User: The target is a RES family NAD+ phosphorylase from a Gemmatimonadota bacterium.

Target sequence: MPPQDDDVRESRQSDDNLLDEIPTVRNLRRIYRLANLIRDDEFLAELGLDALGELELKELLVAAGYETSLEELCDAAFRTKCRLRRATRYSDGSYPVFYSALDPETAEAEVAHWFSKDFGGRPQGQRSAYYQRFTCLFEGEEKDLRDKQSEWPELVHNSDYTFCHRIGAEAVQLGLDGLVVPSARRENGSNQPVFRRRAISDPKTQGLVKITFDAKTGEIATESTGD

Starting minibinder: DEDEEKLDEIEAELDEIEERYPDFRFDARFIKQQIKRVRELSSSSSSSSPAARARRRRLVSFPSAMLRRLRRHAERWERGEEPLPDY

In silico complex, binder last:
């Protein structure tokens, strides 16, 4: 009997059997995620910092990245109450998902896409945010859907997630710890949605990353702030 | 001094937010960590020069701005508006 998770087990049922023929495999791997420690993509714009002020903020955030409880960052994805959780690619909001990528470049592409698509109606110019990049160990039972991409082009649809919601709901009902899926944001990139907190351990920082989107050019820049 | 009094006020408000909005405990504790770091960075400079005072004011402004945004999010959440971004 899978362990009880109040948010996951009580809030979702599925009649789909899309995953029946895909093997379940237990795997262990490093996964990568970016976290916005301030939880606000407009923070820098509201401050209007000059170069010196931004340098001082960056130094503060670098120190915070080494002192922040990374375990709390992993926990946070699973604590939001159901009714306040937004829909994402593999969840209609009724259960939590910890999103990660199988490599850091794919994790960065996923966040950068969010910037490029989340500008509806807003003023022109540049928008930036700082992220803590970190890695975790995933260990658990998963199904790998990457070989289904040609059969299921909906897995990488830009904006219509209804098919992926069916996949996620079935995965949760089956008690899977995660999936391996193609990235919609980086060619040949792979992501790992994780459904159970206990499948994630050993978080380690990989430094601070600044992501900048320029609305006039459509350009996205990623700057590591490492040593 | 005035900067230290401001940091104390921010910490007191963060204590209130943690009590009133338990779902924001991580966020409030994160800002408290920034306050500790701001104090460390400010005390490593004992200069009273205009540049040192300007630096201290900028450093103090970051936890203040973080608190304003946190309070805005918590109040919206309490009213059932915009959910928090996932990590």
């Amino acid at each position: 009997m899978p362990p009880q998770d109040d948010d996951v087990r009580e809030s979702r049922q599925s009649d789909d059997n899309l995953l029946d023929e895909i093997p379940t495999v237990r795997n262990l791997r490093r996964i990568y995620r970016l976290a916005n420690l301030i939880r606000d993509d407009e923070f820098l714009a509201e401050l209007g910092l000059d170069a010196l002020g931004e340098l001082e903020l960056k130094e503060l955030l670098v120190a915070a990245g080494y002192e922040t409880s990374l375990e709390e960052l992993c926990d946070a994805a699973f604590r939001t109450k159901c009714r306040l959780r937004r829909a994402t690619r593999y969840s209609d909001g009724s259960y939590p998902v910890f999103y990660s990528a199988l490599d850091p470049e794919t994790a960065e592409a996923e966040v950068a896409h969010w910037f490029s698509k989340d500008f509806g109606g807003r003023p022109q110019g540049q928008r930036s945010a700082y992220y803590q990049r970190f890695t975790c160990l995933f260990e658990g039972e998963e199904k790998d859907l990457r070989d289904k991409q040609s059969e299921w082009p909906e897995l990488v649809h830009n904006s219509d997630y209804t098919f992926c919601h069916r996949i996620g709901a079935e995965a949760v009902q089956l008690g899977l710890d995660g999936l391996v899926v193609p990235s919609a944001r980086r060619e040949n990139g792979s992501n790992q949605p994780v459904f159970r907190r206990r499948a994630i351990s050993d978080p380690k920082t990989q430094g601070l990353v600044k992501i900048t989107f320029d609305a006039k050019t459509g350009e996205i820049a990623t700057e590591s702030t490492g040593d | 001094d005035e900067d230290e009094e401001k940091l104390d006020e921010i910490e007191a408000e963060l204590d209130e937010i943690e009590e009133r909005y338990p779902d924001f405990r991580f966020d409030a504790r994160f800002i408290k960590q920034q306050i500790k770091r701001v104090r460390e960075l400010s005390s490593s400079s004992s200069s009273s020069s205009p540049a040192a005072r300007a630096r201290r004011r900028r450093l103090v402004s970051f936890p203040s701005a973080m608190l304003r945004r946190l309070r805005r999010h918590a109040e919206r959440w309490e009213r059932g508006e915009e959910p928090l971004p996932d990590y």

Model: All structures and binding effects here are predicted by computation, not measured in a laboratory.

User: What does the first trial, F26Y+V38I+H73K, do?

Model: It is predicted to bind far better and becomes the parent sequence. In the binder's second helix, Y26 keeps the old ring's packing on target T68, E72 and L73 and adds L70, while I38 touches target L60 as valine did. K73, in the third helix, lies near the like charge of target R39. The pose also shifts, so no single substitution can take the credit.

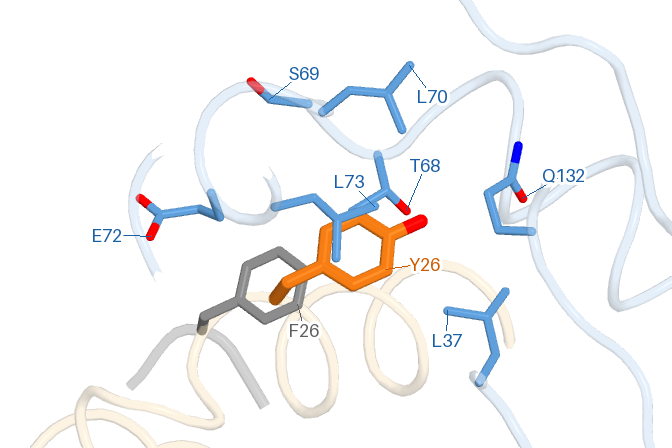
F26Y beside target T68, L70, E72 and L73, with the old side chain gray, the new one orange and target residues blue. The close-ups each come from a single predicted structure, whose polar contacts are dashed; the text goes by what most predictions agree on, which may be fewer bonds.

User: What about L59F+P63V+M66Y, in the third helix?

Model: The predicted loss is large, and no reliable binding mode emerges. Of the old residues, only M66 made real contact, with target F43. Tyrosine may be too bulky there, though the other substitutions could contribute.

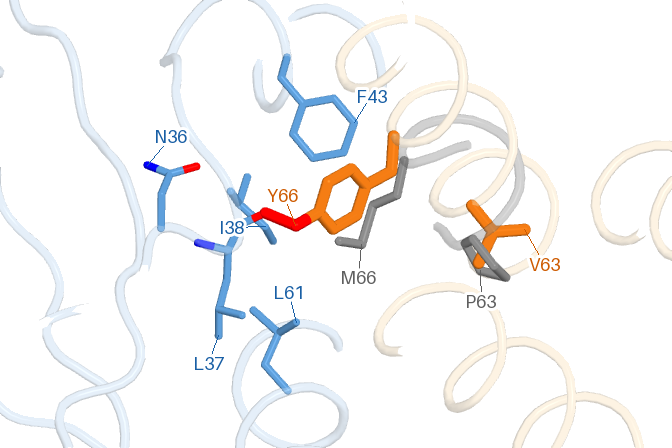
M66Y and P63V near target I38, F43 and L61.

User: And F30L+M66Y+P85D?

Model: This is expected to be a much weaker binder, with no dependable pose. F30, in the second helix, lay against target L37, L61, A64, G65 and T68, whereas loop residue P85 hardly reached the target. M66Y is shared with the previous trial, which makes it a suspect.

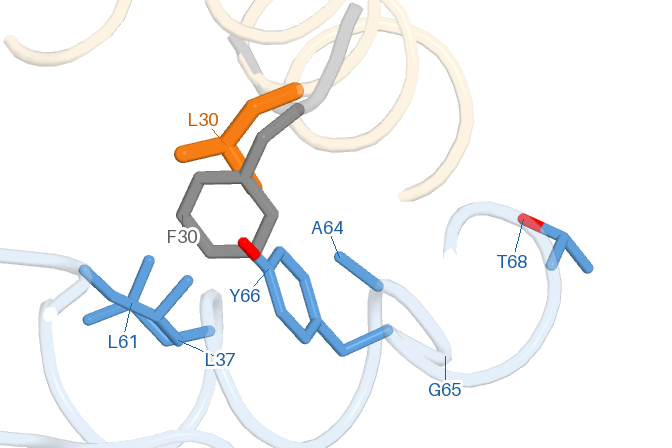
F30L among target L37, L61, A64 and T68.

User: How does F30L+R69D fare?

Model: It is predicted to stabilize the complex and becomes the parent sequence. L30 makes a smaller contact, with target L37 and A64. In the third helix, D69 gives up arginine's salt bridges to target D40 and E46 but hydrogen-bonds to the backbone of R39 and D40. A short carboxylate suits backbone NH groups, which may explain the gain, although neither substitution is tested alone.

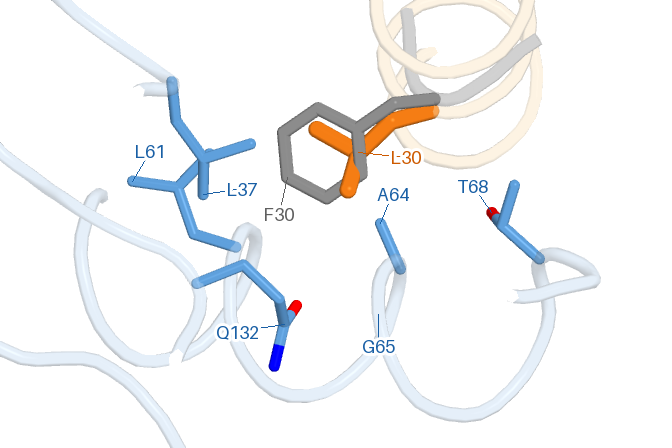
F30L beside target L37, L61 and A64.

User: What happens with R55A+E82P?

Model: The variant is predicted to bind far worse, and its placement is uncertain. Binder R55, in the third helix, formed a salt bridge with target E56. Loop residue E82 formed another with target R39, plus a backbone hydrogen bond to R86. Neither replacement carries a charge, and proline may also distort the loop.

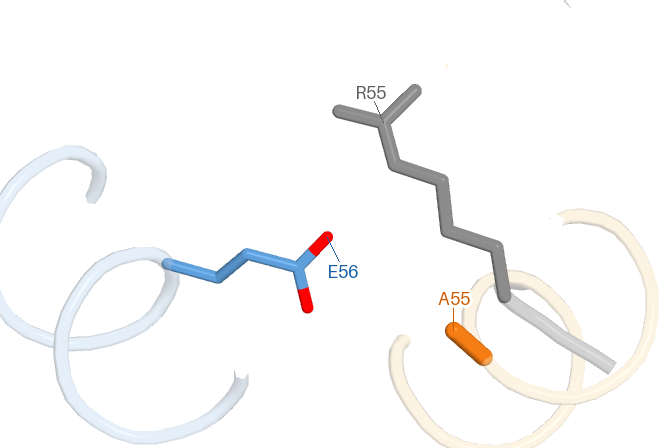
R55A near target E56, with the variant laid onto the parent's pose.

User: And L30F+D69L?

Model: That brings a large predicted loss. F30 regains target L61 and G65, but L69 touches only target I38, and its side chain cannot hydrogen-bond to the backbone. Since an earlier parent accommodated F30, position 69 is the likelier cause.

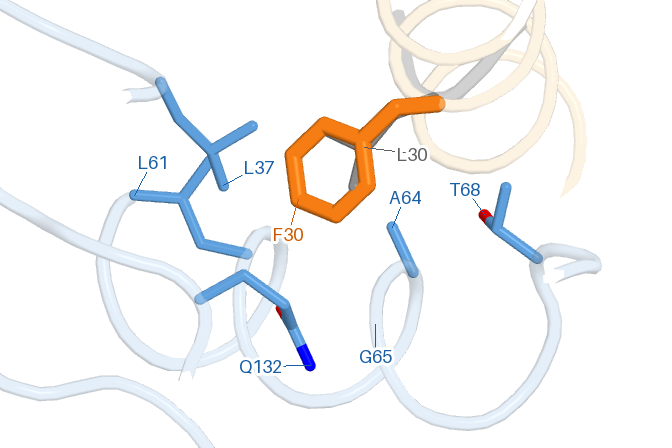
L30F beside target L37, L61, A64 and G65.

User: What does L59E+K73L do?

Model: It is predicted to destabilize the complex greatly. In the parent, K73 hydrogen-bonds to the side chain and backbone of target N36 and rests on R39; leucine holds no lasting contact. E59 brings a negative charge where leucine touched the acidic target E56, and the binder's R55 salt bridge to that residue disappears. Either change could hurt.

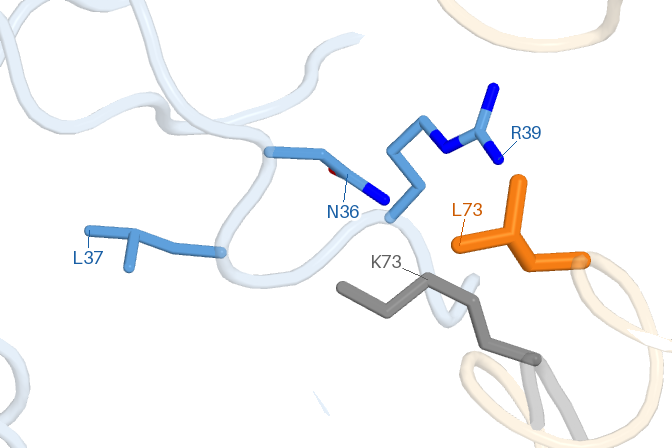
K73L near target N36, L37 and R39.

User: How about D69F+K73H?

Model: The pair is expected to make a much weaker binder. F69 lies against target D40, F43 and E46 without aspartate's backbone hydrogen bonds. H73 bonds to the backbone of target R39 but leaves N36. The added packing apparently cannot replace those polar contacts.

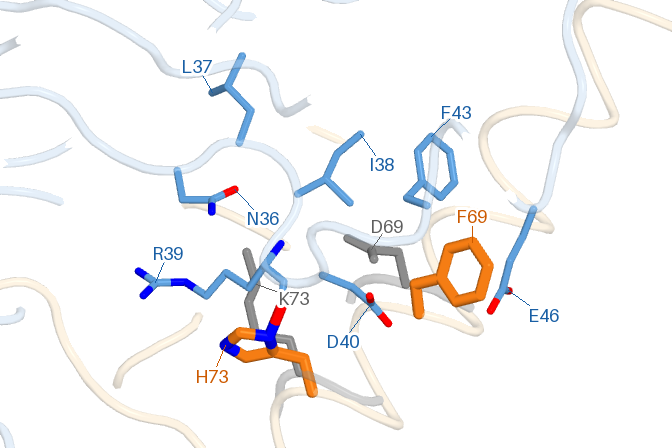
D69F and K73H around target N36, R39, D40 and F43.

User: And L30Y+D69Y?

Model: It is predicted to bind far worse, with no trustworthy pose. Tyrosine's hydroxyl may fit poorly against target L37 and A64, where L30 sat, and a large ring again replaces the aspartate that held the target backbone.

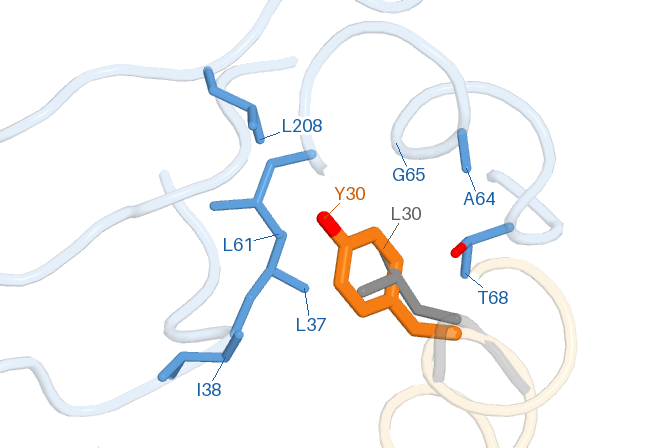
L30Y among target L37, L61, A64 and T68.

User: What comes of Y26L+R37I+L59V?

Model: A large predicted loss, with the binder docked differently. Y26 covered target T68, S69, L70 and L73 and hydrogen-bonded to Q132; leucine only grazes the surface. I37, in the second helix, and V59 both now reach target F43, but these new contacts probably just reflect the altered pose.

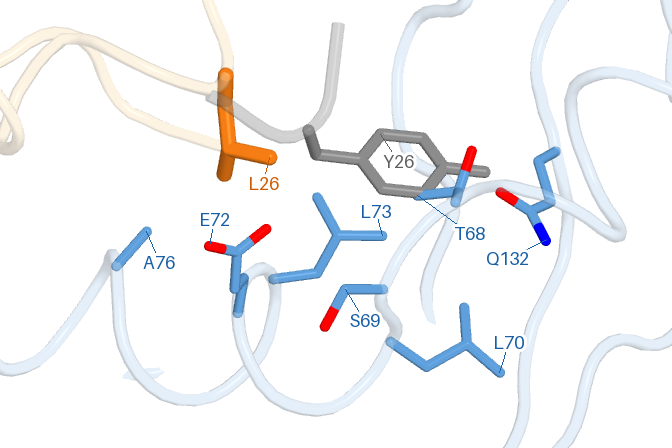
Y26L near target T68, L70, L73 and Q132.

User: What about R37D+R58Y?

Model: These are predicted to destabilize the complex severely, leaving its geometry unclear. Binder R37 rested on target L60, and R58, in the third helix, paired with target E56. Losing both positive charges and adding a negative one plausibly suits this acidic helix poorly.

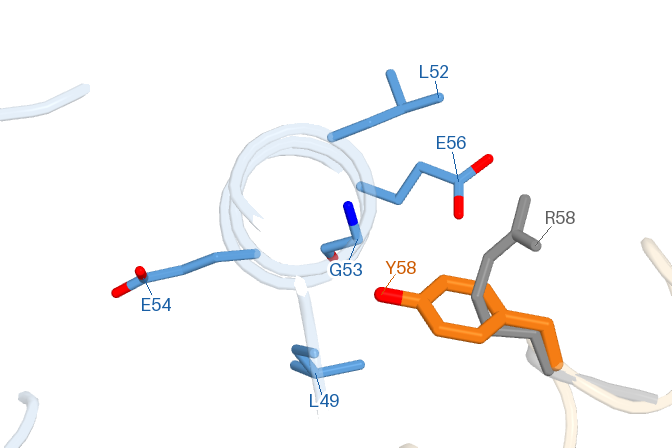
R58Y near target L52 and E56, with the variant laid onto the parent's pose.

User: And D23E+F62V+A65E?

Model: This is expected to be a far weaker binder, and no pose is convincing. In the third helix, F62 spanned target L47, L49, E56, L57 and L60, a largely hydrophobic patch that valine is probably too small to fill. A65E adds charge where alanine touched target L47, and D23E lengthens a loop residue paired with target R83. Their effects cannot be separated.

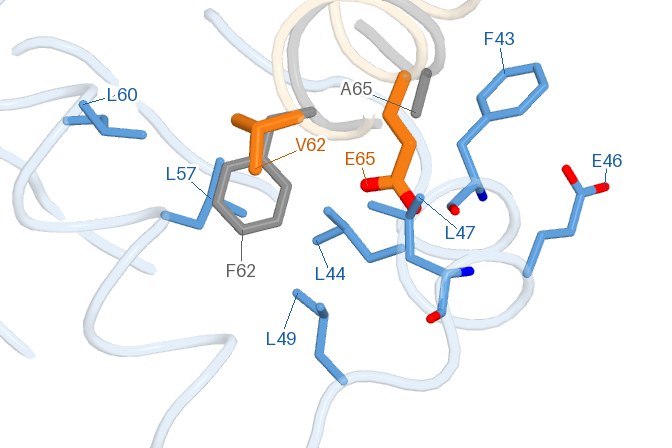
F62V and A65E near target F43, L47, L49 and L57, with the variant laid onto the parent's pose.

User: How does D23S+L59M+L84V compare?

Model: Predicted binding is about the same, so the parent sequence stays. S23 loses the salt bridge to target R83, suggesting that it is dispensable. M59 touches target L60 instead of E56, and V84, in the binder's tail, keeps leucine's contacts with target R86 and T88.

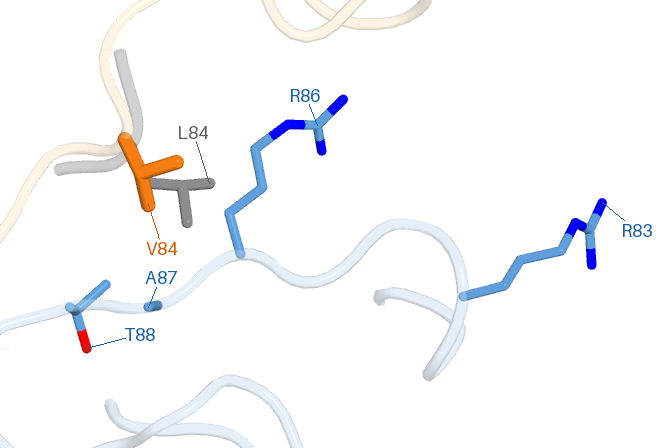
L84V beside target R86 and T88.

User: What does F62Y+Y87I do?

Model: It leaves predicted binding essentially unchanged and is not kept. Y62 retains the ring's packing and adds hydrogen bonds to target E56 and the G53 backbone. At the binder's end, I87 loses nearly all of tyrosine's contacts, including target L34, Y99, V111 and N191. The effects may cancel, or the tail may matter less than its contacts suggest.

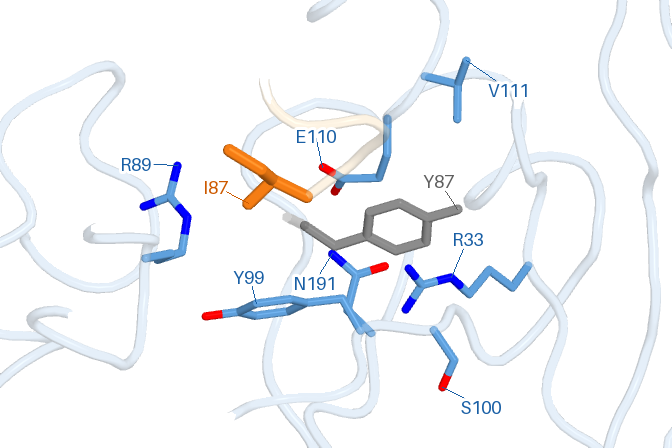
Y87I near target Y99, E110, V111 and N191.

User: And R53I+L59F?

Model: This is predicted to bind better and becomes the parent sequence. Position 53, in the third helix, has no persistent target contact before or after. F59 extends leucine's contact with target E56 to L60, so broader packing is a plausible cause, though I53 could act indirectly. L59F alone therefore seems unlikely to explain the second trial's loss.

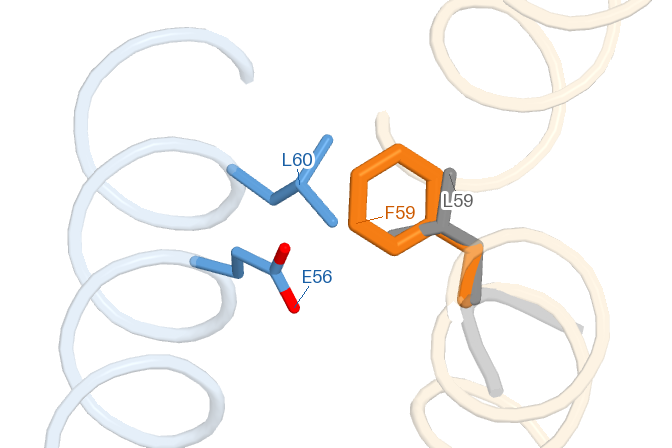
L59F against target E56 and L60.

User: What happens with G80D+D86T?

Model: There is a large predicted loss. In the binder's tail, D86 lay against target T88 and W114, with a backbone hydrogen bond to W114; threonine only brushes that tryptophan. D80 makes no stable contact, and replacing a flexible glycine may redirect the loop.

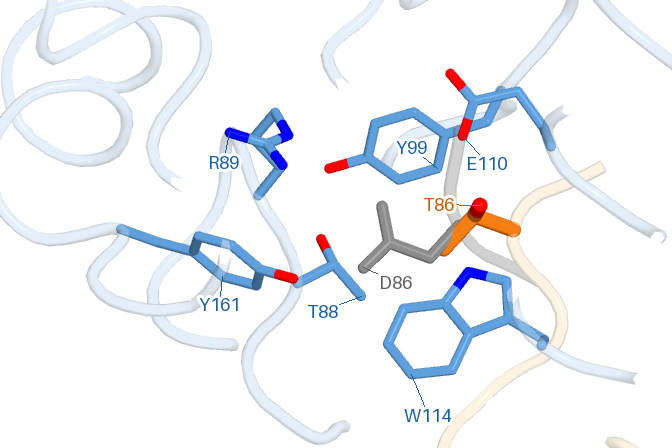
D86T near target T88 and W114.

User: Which design is best overall, and what does this target want?

Model: The best carries F26Y+F30L+V38I+R53I+L59F+R69D+H73K and is predicted to bind far better than the start, with a confidently modelled interface.

Final sequence: DEDEEKLDEIEAELDEIEERYPDFRYDARLIKQQIKRIRELSSSSSSSSPAAIARRRRFVSFPSAMLRDLRRKAERWERGEEPLPDY

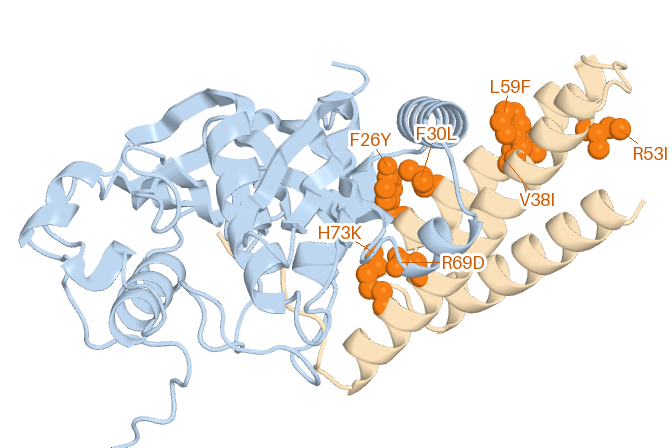
The final complex, with the target pale blue, the binder pale orange and side chains that differ from the start as orange spheres.

The predictions favor aromatic rings against the target's helices: binder Y26 by target L70 and L73, F59 by L60, and F62, or possibly tyrosine, over L47, L49 and L57. Leucine at binder position 30 suits target L37 and A64.

Around that packing, they favor specific polar partners: binder D69 for the backbone of target R39 and D40, K73 for N36, R55 and R58 for E56, and E82 for R39. In the tail, they favor keeping G80 and D86, while positions 23, 84 and perhaps 87 look more tolerant.

They disfavor tyrosine at binder position 66, hydrophobic or aromatic residues at 69, smaller side chains at 26 or 62, and losing positive charge or adding negative charge near target E56. Every trial combines substitutions, so each of these preferences is an inference.